# Fitting a minibinder to V-type ATP synthase subunit F

The binder covers a largely nonpolar surface on subunit F of a Chloroflexota V-type ATP synthase, where several strands are bordered by helices and loops. It is a helical minibinder of 75 residues, and its first two helices make most of the contact.

Target sequence: MARITVITTSDLAPGFRLTGARVLVADDAARAERLLRQELEEGRPGIIALLEPFYHALPEDLLHRIQTEYEPLVMPLPDGLPGRGQIARRQRLAEMMRRVIGYSLTFRGEEA

Starting binder sequence: PSSFARLYEFLLRLPKPEAESAVDLVAPIFPAAGQSPKQERQIEVIRRGVRGPGFGDPEADRAVLEELERIAAEN

Predicted complex (target, then binder):
């Protein structure tokens, strides 16, 4: 049976545990990456939902790997902002430009 | 493909009962994240596709994937 794993922050983790998902807690991007790499090394079939700020902070080589592989399927878990994950590159670029202009400091501190 | 289209493609690799169980486990995750009505629509499309009589049929599956991409492209 496919396992559903959520990698999220400590403040969001209780809500995800109520859904019955397996929850791994990371309060920063470096820990999220380490947890993701450990899950990928285990290689168990299933779904890993990774909080979107952590997803986009992954190194380029890891991003490419998880975007082309389905074992397990790694998908971004939206943090309340629309238009991310597998959304068209044009839309993603426009969103990044808006965030760079006004959001970059907020990105690092406000979601924890 | 968009994240929800990729999810549907993953579910198509499972036997129908397993795909139904997987979607039931995944569906509450997105509301728990406080997500938009757009994502609720995408989950409903997936749920109907998996539970529908056309799950695994190429034409029906293509229609589901096209609808998911259409919703993902909305501003």
């Amino acid at each position: 049976m496919a396992r559903i794993t959520v990698i999220t922050t400590s403040d969001l983790a209780p809500g995800f545990r109520l859904t019955g998902a397996r929850v791994l807690v990371a309060d920063d991007a470096a820990r999220a990456e380490r947890l993701l790499r450990q899950e990928l090394e285990e290689g168990r079939p299933g779904i890993i939902a990774l909080l979107e700020p952590f997803y986009h902070a992954l190194p380029e080589d890891l991003l490419h790997r998880i975007q082309t592989e389905y074992e397990p399927l790694v998908m971004p878990l939206p943090d309340g902002l629309p238009g991310r994950g597998q959304i068209a590159r044009r839309q993603r670029l426009a969103e990044m430009m808006r965030r760079v202009i006004g959001y970059s400091l907020t990105f690092r501190g406000e979601e924890a | 493909p968009s994240s929800f289209a990729r999810l549907y493609e993953f579910l198509l690799r499972l036997p129908k009962p397993e795909a139904e169980s997987a979607v039931d486990l995944v569906a509450p995750i997105f509301p728990a994240a406080g997500q938009s009505p757009k994502q609720e629509r995408q989950i409903e499309v997936i749920r109907r596709g998996v539970r529908g009589p056309g799950f695994g049929d190429p034409e029906a599956d293509r229609a589901v994937l096209e609808e998911l991409e259409r919703i993902a492209a909305e501003n």

All structures and outcomes here are model predictions, not experimental findings. Each step mutates the template, meaning the best binder so far, and is compared with it.

## Step 1: L7->K

Binder L7, in the first helix, rests against target L73 and M75. True or false: L7->K is predicted to favor binding?

Result: False; it strongly disfavors predicted binding and is dropped. The mutant cannot be placed reliably on the target, probably because burying a charge against these nonpolar strand residues is costly.

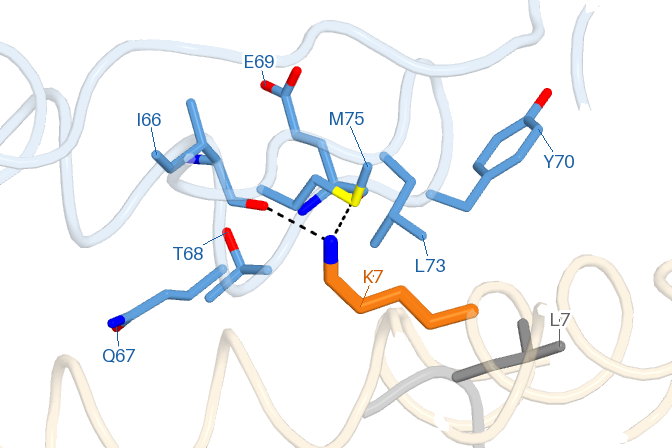
L7->K near target Y70, L73 and M75, with the old side chain in gray, the new one in orange and target residues in blue. Throughout, dashed lines are the polar contacts of just the one model drawn; the text follows the consensus of the predictions, so the two can differ.

## Step 2: P1->M, I29->V and Q35->L

The binder's terminal P1 has no lasting contact, its second-helix I29 meets target V6, F16 and L77, and its loop residue Q35 meets target P78. Do P1->M, I29->V and Q35->L together do anything to binding?

Result: Not really; predicted binding is about the same, and the template stays. Methionine finds no partner, valine touches target I4 and F16, and leucine keeps target P78. The swaps may each be mild, or their effects may cancel.

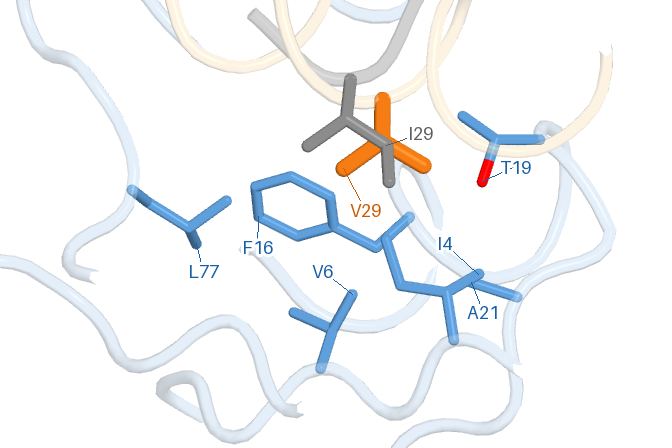
I29->V among target I4, V6, F16 and L77, with the old binder overlaid on the new pose.

## Step 3: S21->K

Binder S21, in the second helix, has no consistent partner on the target. What consequence does S21->K have for binding?

Result: Predicted binding becomes much stronger, and the mutation enters the template. Lysine only grazes target M1, while binder R6 gains a hydrogen bond to the backbone of target Q67. That bond also appears in step 2 without a net benefit, so the contacts do not explain so large a gain.

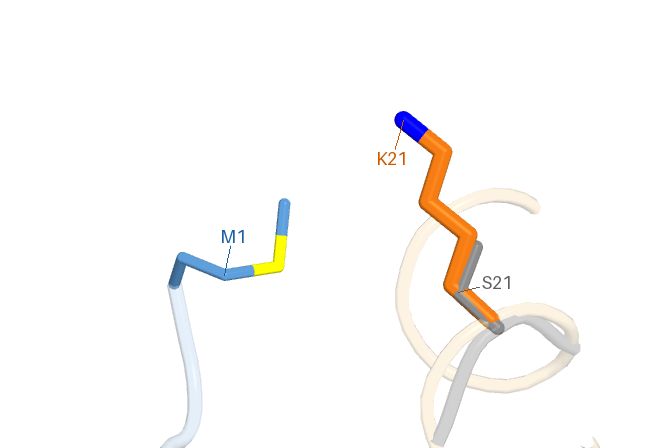
S21->K beside target M1, with the old binder overlaid on the new pose.

## Step 4: A32->F

Binder A32, late in the second helix, lies against F16 on a target helix. True or false: relative to the template, A32->F is expected to favor binding?

Result: False; modelled binding weakens, and alanine stays. The ring contacts target M96, R99 and V100 instead of F16. In this setting it seems unable to occupy alanine's spot, and its new partners apparently do not repay the loss.

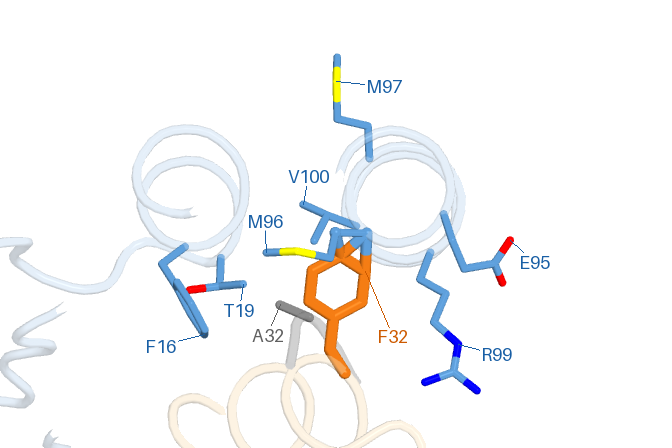
A32->F with target F16, M96, R99 and V100.

## Step 5: L25->I

Binder L25, in the second helix, leans on the target strand residue I4. Does L25->I affect binding at all?

Result: Yes, it weakens predicted binding and is not kept. Isoleucine touches target I4, T19 and A21, and the binder gains some packing elsewhere. However, binder S3 leaves target P76, and binder R6 loses its hydrogen bond to the backbone of target V74. Isoleucine branches next to the backbone, which may alter how the helices sit.

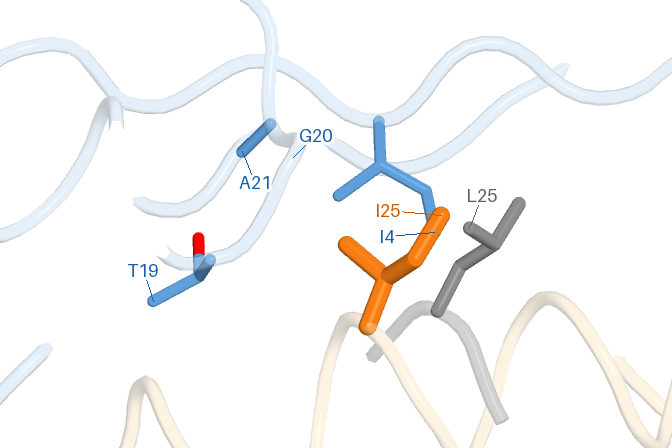
L25->I with target I4, T19, G20 and A21.

## Step 6: S3->Y

Binder S3, at the start of the first helix, sits against target P76. What does S3->Y do to binding?

Result: Computed binding becomes much weaker, and serine stays. No dependable bound arrangement emerges. A likely reason is that a spot suited to a small serine has no room for an aromatic ring.

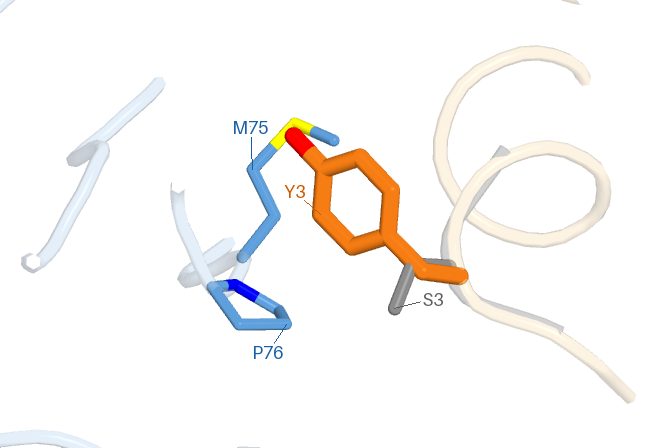
S3->Y near target M75 and P76, with the variant overlaid on the earlier design's pose.

## Step 7: E40->D

Binder E40, in the third helix, makes no persistent contact with the target. True or false: E40->D would favor binding in the model?

Result: False; it disfavors predicted binding and is discarded. Aspartate has no steady partner either, so contacts offer no explanation. Its lower tendency to form a helix is one possibility.

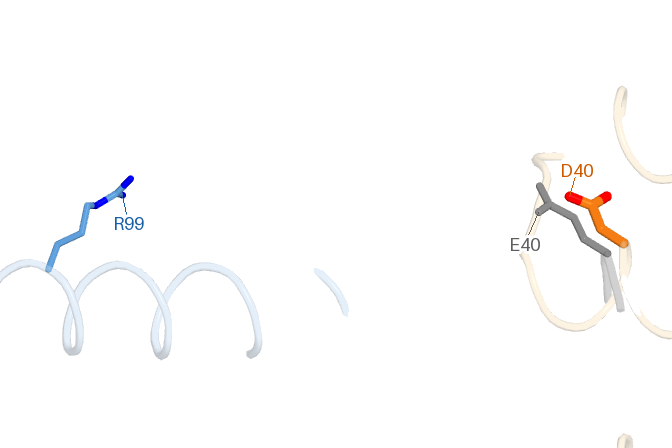
E40->D with target R99.

## Step 8: I29->V, F30->M and A32->M

In the binder's second helix, I29 touches target V6, F16 and L77. Binder F30 covers target M75, L77 and P78, and binder A32 meets target F16. Do I29->V, F30->M and A32->M together change binding?

Result: Yes, they greatly weaken predicted binding, and none is kept. The binder's placement becomes uncertain. All the new side chains are nonpolar, which suggests that shape matters here too, though no single mutation can be blamed.

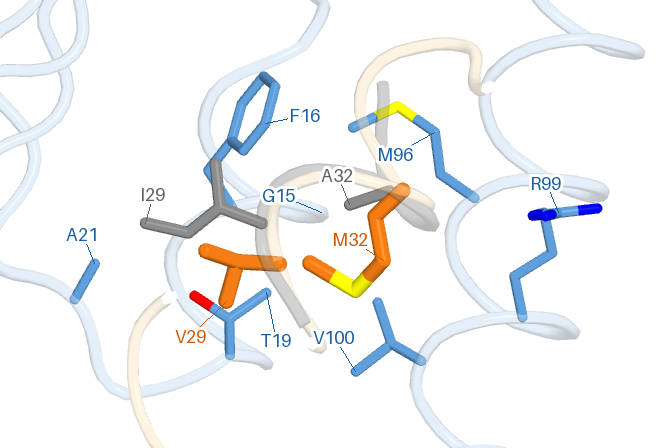
I29->V and A32->M near target F16, T19 and M96, with the variant overlaid on the earlier design's pose.

## Step 9: R13->H

Binder R13, in the first helix, lies along target Y70 and forms a salt bridge with target E71. What consequence does R13->H have?

Result: Modelled binding becomes far weaker, and arginine stays. Histidine holds no steady contact, and target Y70 now meets binder F10 while losing binder R6. Shorter and mostly uncharged, histidine probably lacks both the reach and the charge this target loop calls for.

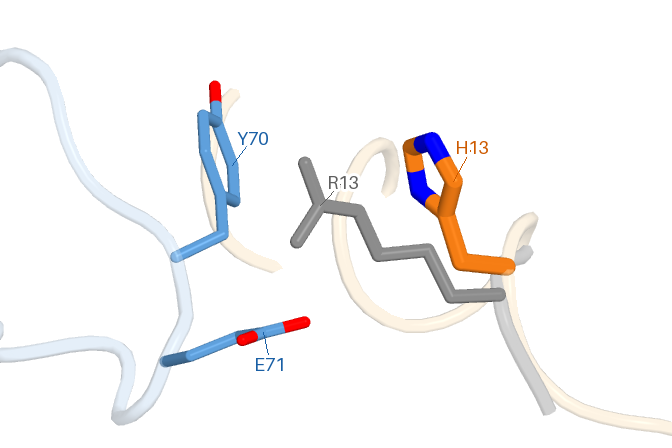
R13->H beside target Y70 and E71.

## Step 10: R13->L, F30->Y and R51->Q

Binder R13 engages target Y70 and E71, binder F30 covers target M75, L77 and P78, and binder R51, in the third helix, has no regular partner. True or false: R13->L, F30->Y and R51->Q together are predicted to favor binding?

Result: False; predicted binding falls sharply, and the template is unchanged. The binder shifts. Tyrosine keeps the old ring's partners and hydrogen-bonds to the backbone of target P76, while leucine and glutamine make no lasting contact. Given step 9, the lost salt bridge is a plausible cause, but it is not isolated here.

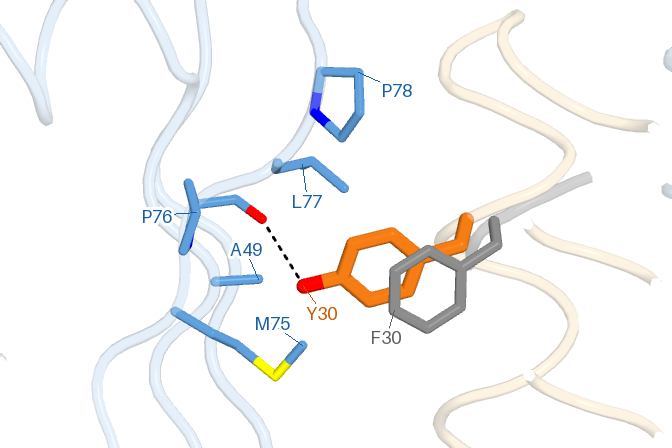
F30->Y with target M75, P76, L77 and P78, with the old binder overlaid on the new pose.

## Step 11: Q39->E

Binder Q39, in the third helix, touches P78 in a target loop. Does Q39->E do anything to binding?

Result: Yes, it strengthens predicted binding and joins S21->K in the template. Glutamate still touches target P78, and binder A33 trades target L77 for P78. The similar shape probably preserves the packing, but no salt bridge appears to explain why the charge helps.

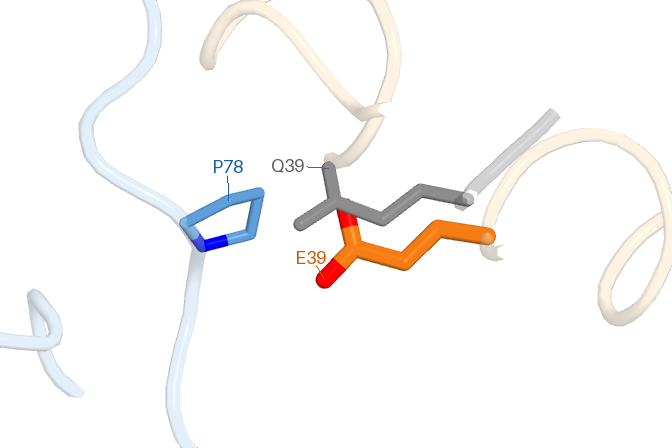
Q39->E beside target P78.

## Step 12: A32->F

In the updated template, binder A32 still rests on target F16. What does A32->F mean for binding here?

Result: Predicted binding becomes much weaker, and the mutation is set aside. The ring leaves target F16 for T19, M96 and V100, and binder P28 and P31 both lose target Y103. Binder D24 is no longer near the like charge of target E111, but any relief seems outweighed by the disturbed packing.

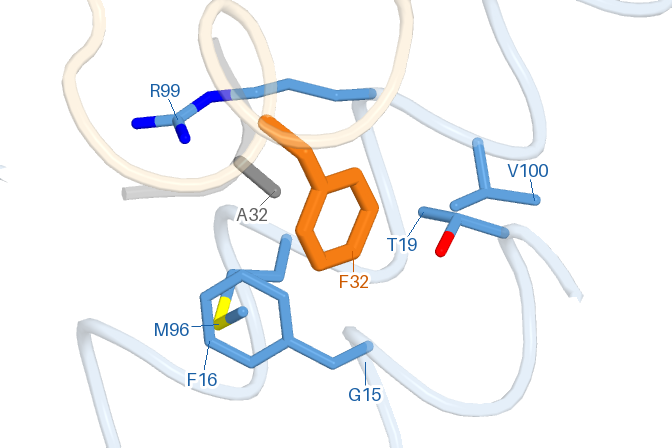
A32->F with target F16, T19, M96 and V100.

## Step 13: R6->S, D24->E and I29->W

Binder R6, in the first helix, hydrogen-bonds to the target backbone at I66, Q67 and E69 and lies against target Q67, Y70 and L73. In the second helix, binder D24 is near target E111, and binder I29 touches target V6, F16, T19 and L77. True or false: R6->S, D24->E and I29->W together are expected to favor binding?

Result: False; computed binding is far weaker, and all are dropped. The model yields no trustworthy complex. Serine is probably too short for arginine's hydrogen bonds, and tryptophan may crowd its site, but the effects cannot be separated.

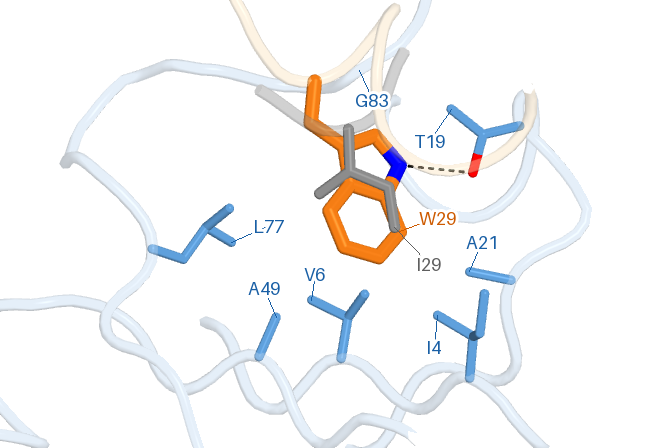
I29->W among target I4, V6, T19, A21 and L77.

## Step 14: L25->I

With Q39->E in the template, binder L25 contacts target I4 and G20. Does L25->I make a difference in this setting?

Result: Yes, it greatly weakens predicted binding, and leucine stays. Isoleucine again meets target I4, T19 and A21, and binder Q35 gains target L81. Binder S3 loses target P76, binder F10 loses target L73, and binder R6 loses its bond to target Q67. As in step 5, branching near the backbone seems to unsettle the first helix's contacts.

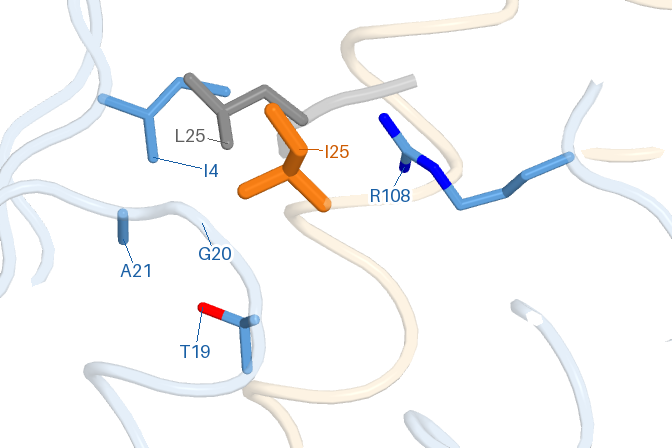
L25->I with target I4, T19, G20, A21 and R108.

## Step 15: L25->H

Binder L25 remains against target I4 and G20. What consequence does L25->H have for binding?

Result: Modelled binding becomes stronger, and the mutation is carried forward. Histidine only brushes target I4, but binder V26 gains target I47 and binder I29 gains target A21. Like leucine, histidine branches farther from the backbone than isoleucine, and it may help by letting its neighbors settle.

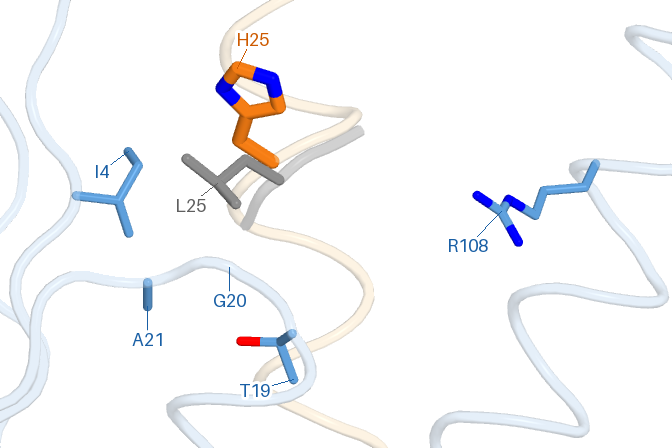
L25->H with target I4, T19, G20, A21 and R108.

## Step 16: P31->G, A32->F and Q35->A

Late in the second helix, binder P31 touches target Y103 and binder A32 touches target F16. In the following loop, binder Q35 skims target P78 and R99. True or false: P31->G, A32->F and Q35->A together are predicted to favor binding?

Result: True; predicted binding improves, and all three enter the template. The ring now keeps target F16 and also nestles against target L12, G15, L93 and M96. Glycine lightly touches target R92, and alanine target P78. Binder H25 and I29 settle on target I4 as binder V26 leaves it.

Since A32->F alone is unfavorable in steps 4 and 12, context appears decisive. Removing the rigid proline may let the ring turn into this pocket, although Q35->A or the earlier L25->H could also contribute.

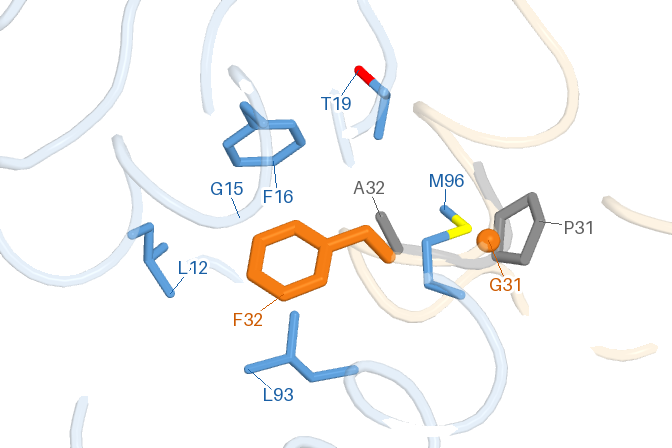
A32->F and P31->G near target L12, G15, F16, L93 and M96, with the old binder overlaid on the new pose.

## Step 17: F30->A

Binder F30 spans target M75, L77 and P78, where a strand runs into a loop. Does F30->A affect binding at all?

Result: Yes, it weakens predicted binding severely, and phenylalanine stays. Alanine scarcely reaches target P78. Binder F4 loses target M75, binder I29 loses target V6, and binder R13 loses its salt bridge to target E71. The ring likely both covers a nonpolar patch and steadies the wider interface.

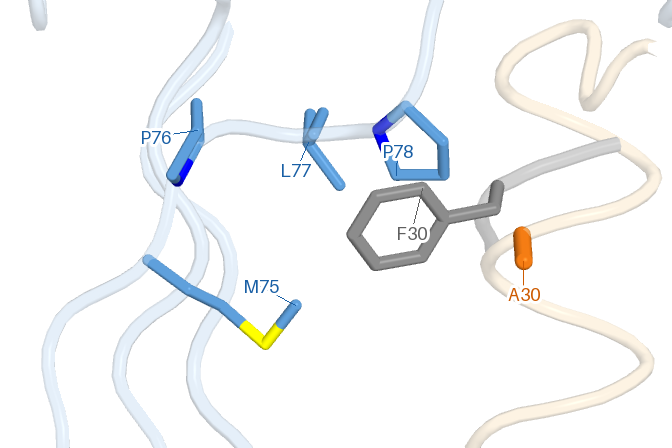
F30->A with target M75, P76, L77 and P78.

## Which design comes out best?

The best is the template from step 16, carrying S21->K, L25->H, P31->G, A32->F, Q35->A and Q39->E. It is predicted to bind far better than the starting design, and its interface is modelled with confidence.

Final binder sequence: PSSFARLYEFLLRLPKPEAEKAVDHVAPIFGFAGASPKEERQIEVIRRGVRGPGFGDPEADRAVLEELERIAAEN

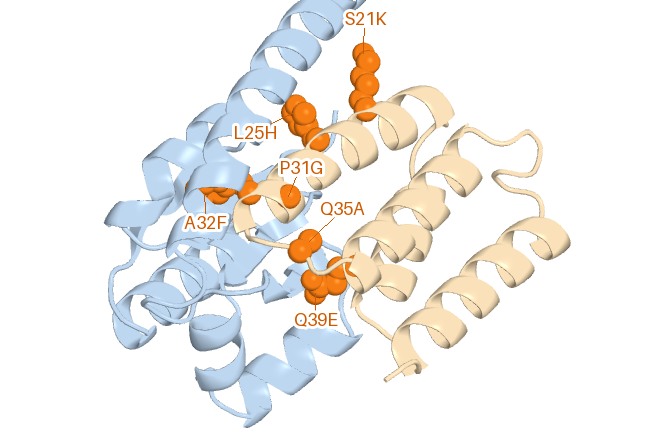
The whole final complex, with the target in pale blue, the binder in pale orange and side chains that differ from the start as orange spheres.

## What does this target want from a binder?

The predictions favor a closely fitted nonpolar center. Binder L7 and F10 cover the target strands around L73, aromatic binder F30 spans target M75, L77 and P78, and medium-sized binder I29 fits between the strands and target F16. At the edge, they favor long, positive side chains: binder R6 bonds to the target backbone, and binder R13 pairs with target E71.

They also favor lysine at binder position 21, histidine at 25 and glutamate at 39, for less clear reasons. Phenylalanine at 32 is favored only in the design that also has binder G31, A35 and H25, where it lies between target F16 and M96.

The predictions argue against lysine at binder position 7, a bulky ring at 3, isoleucine at 25 and aspartate at 40, and against shortening binder R13 or stripping the ring from binder F30. They favor new contacts mainly when the established anchors stay in place.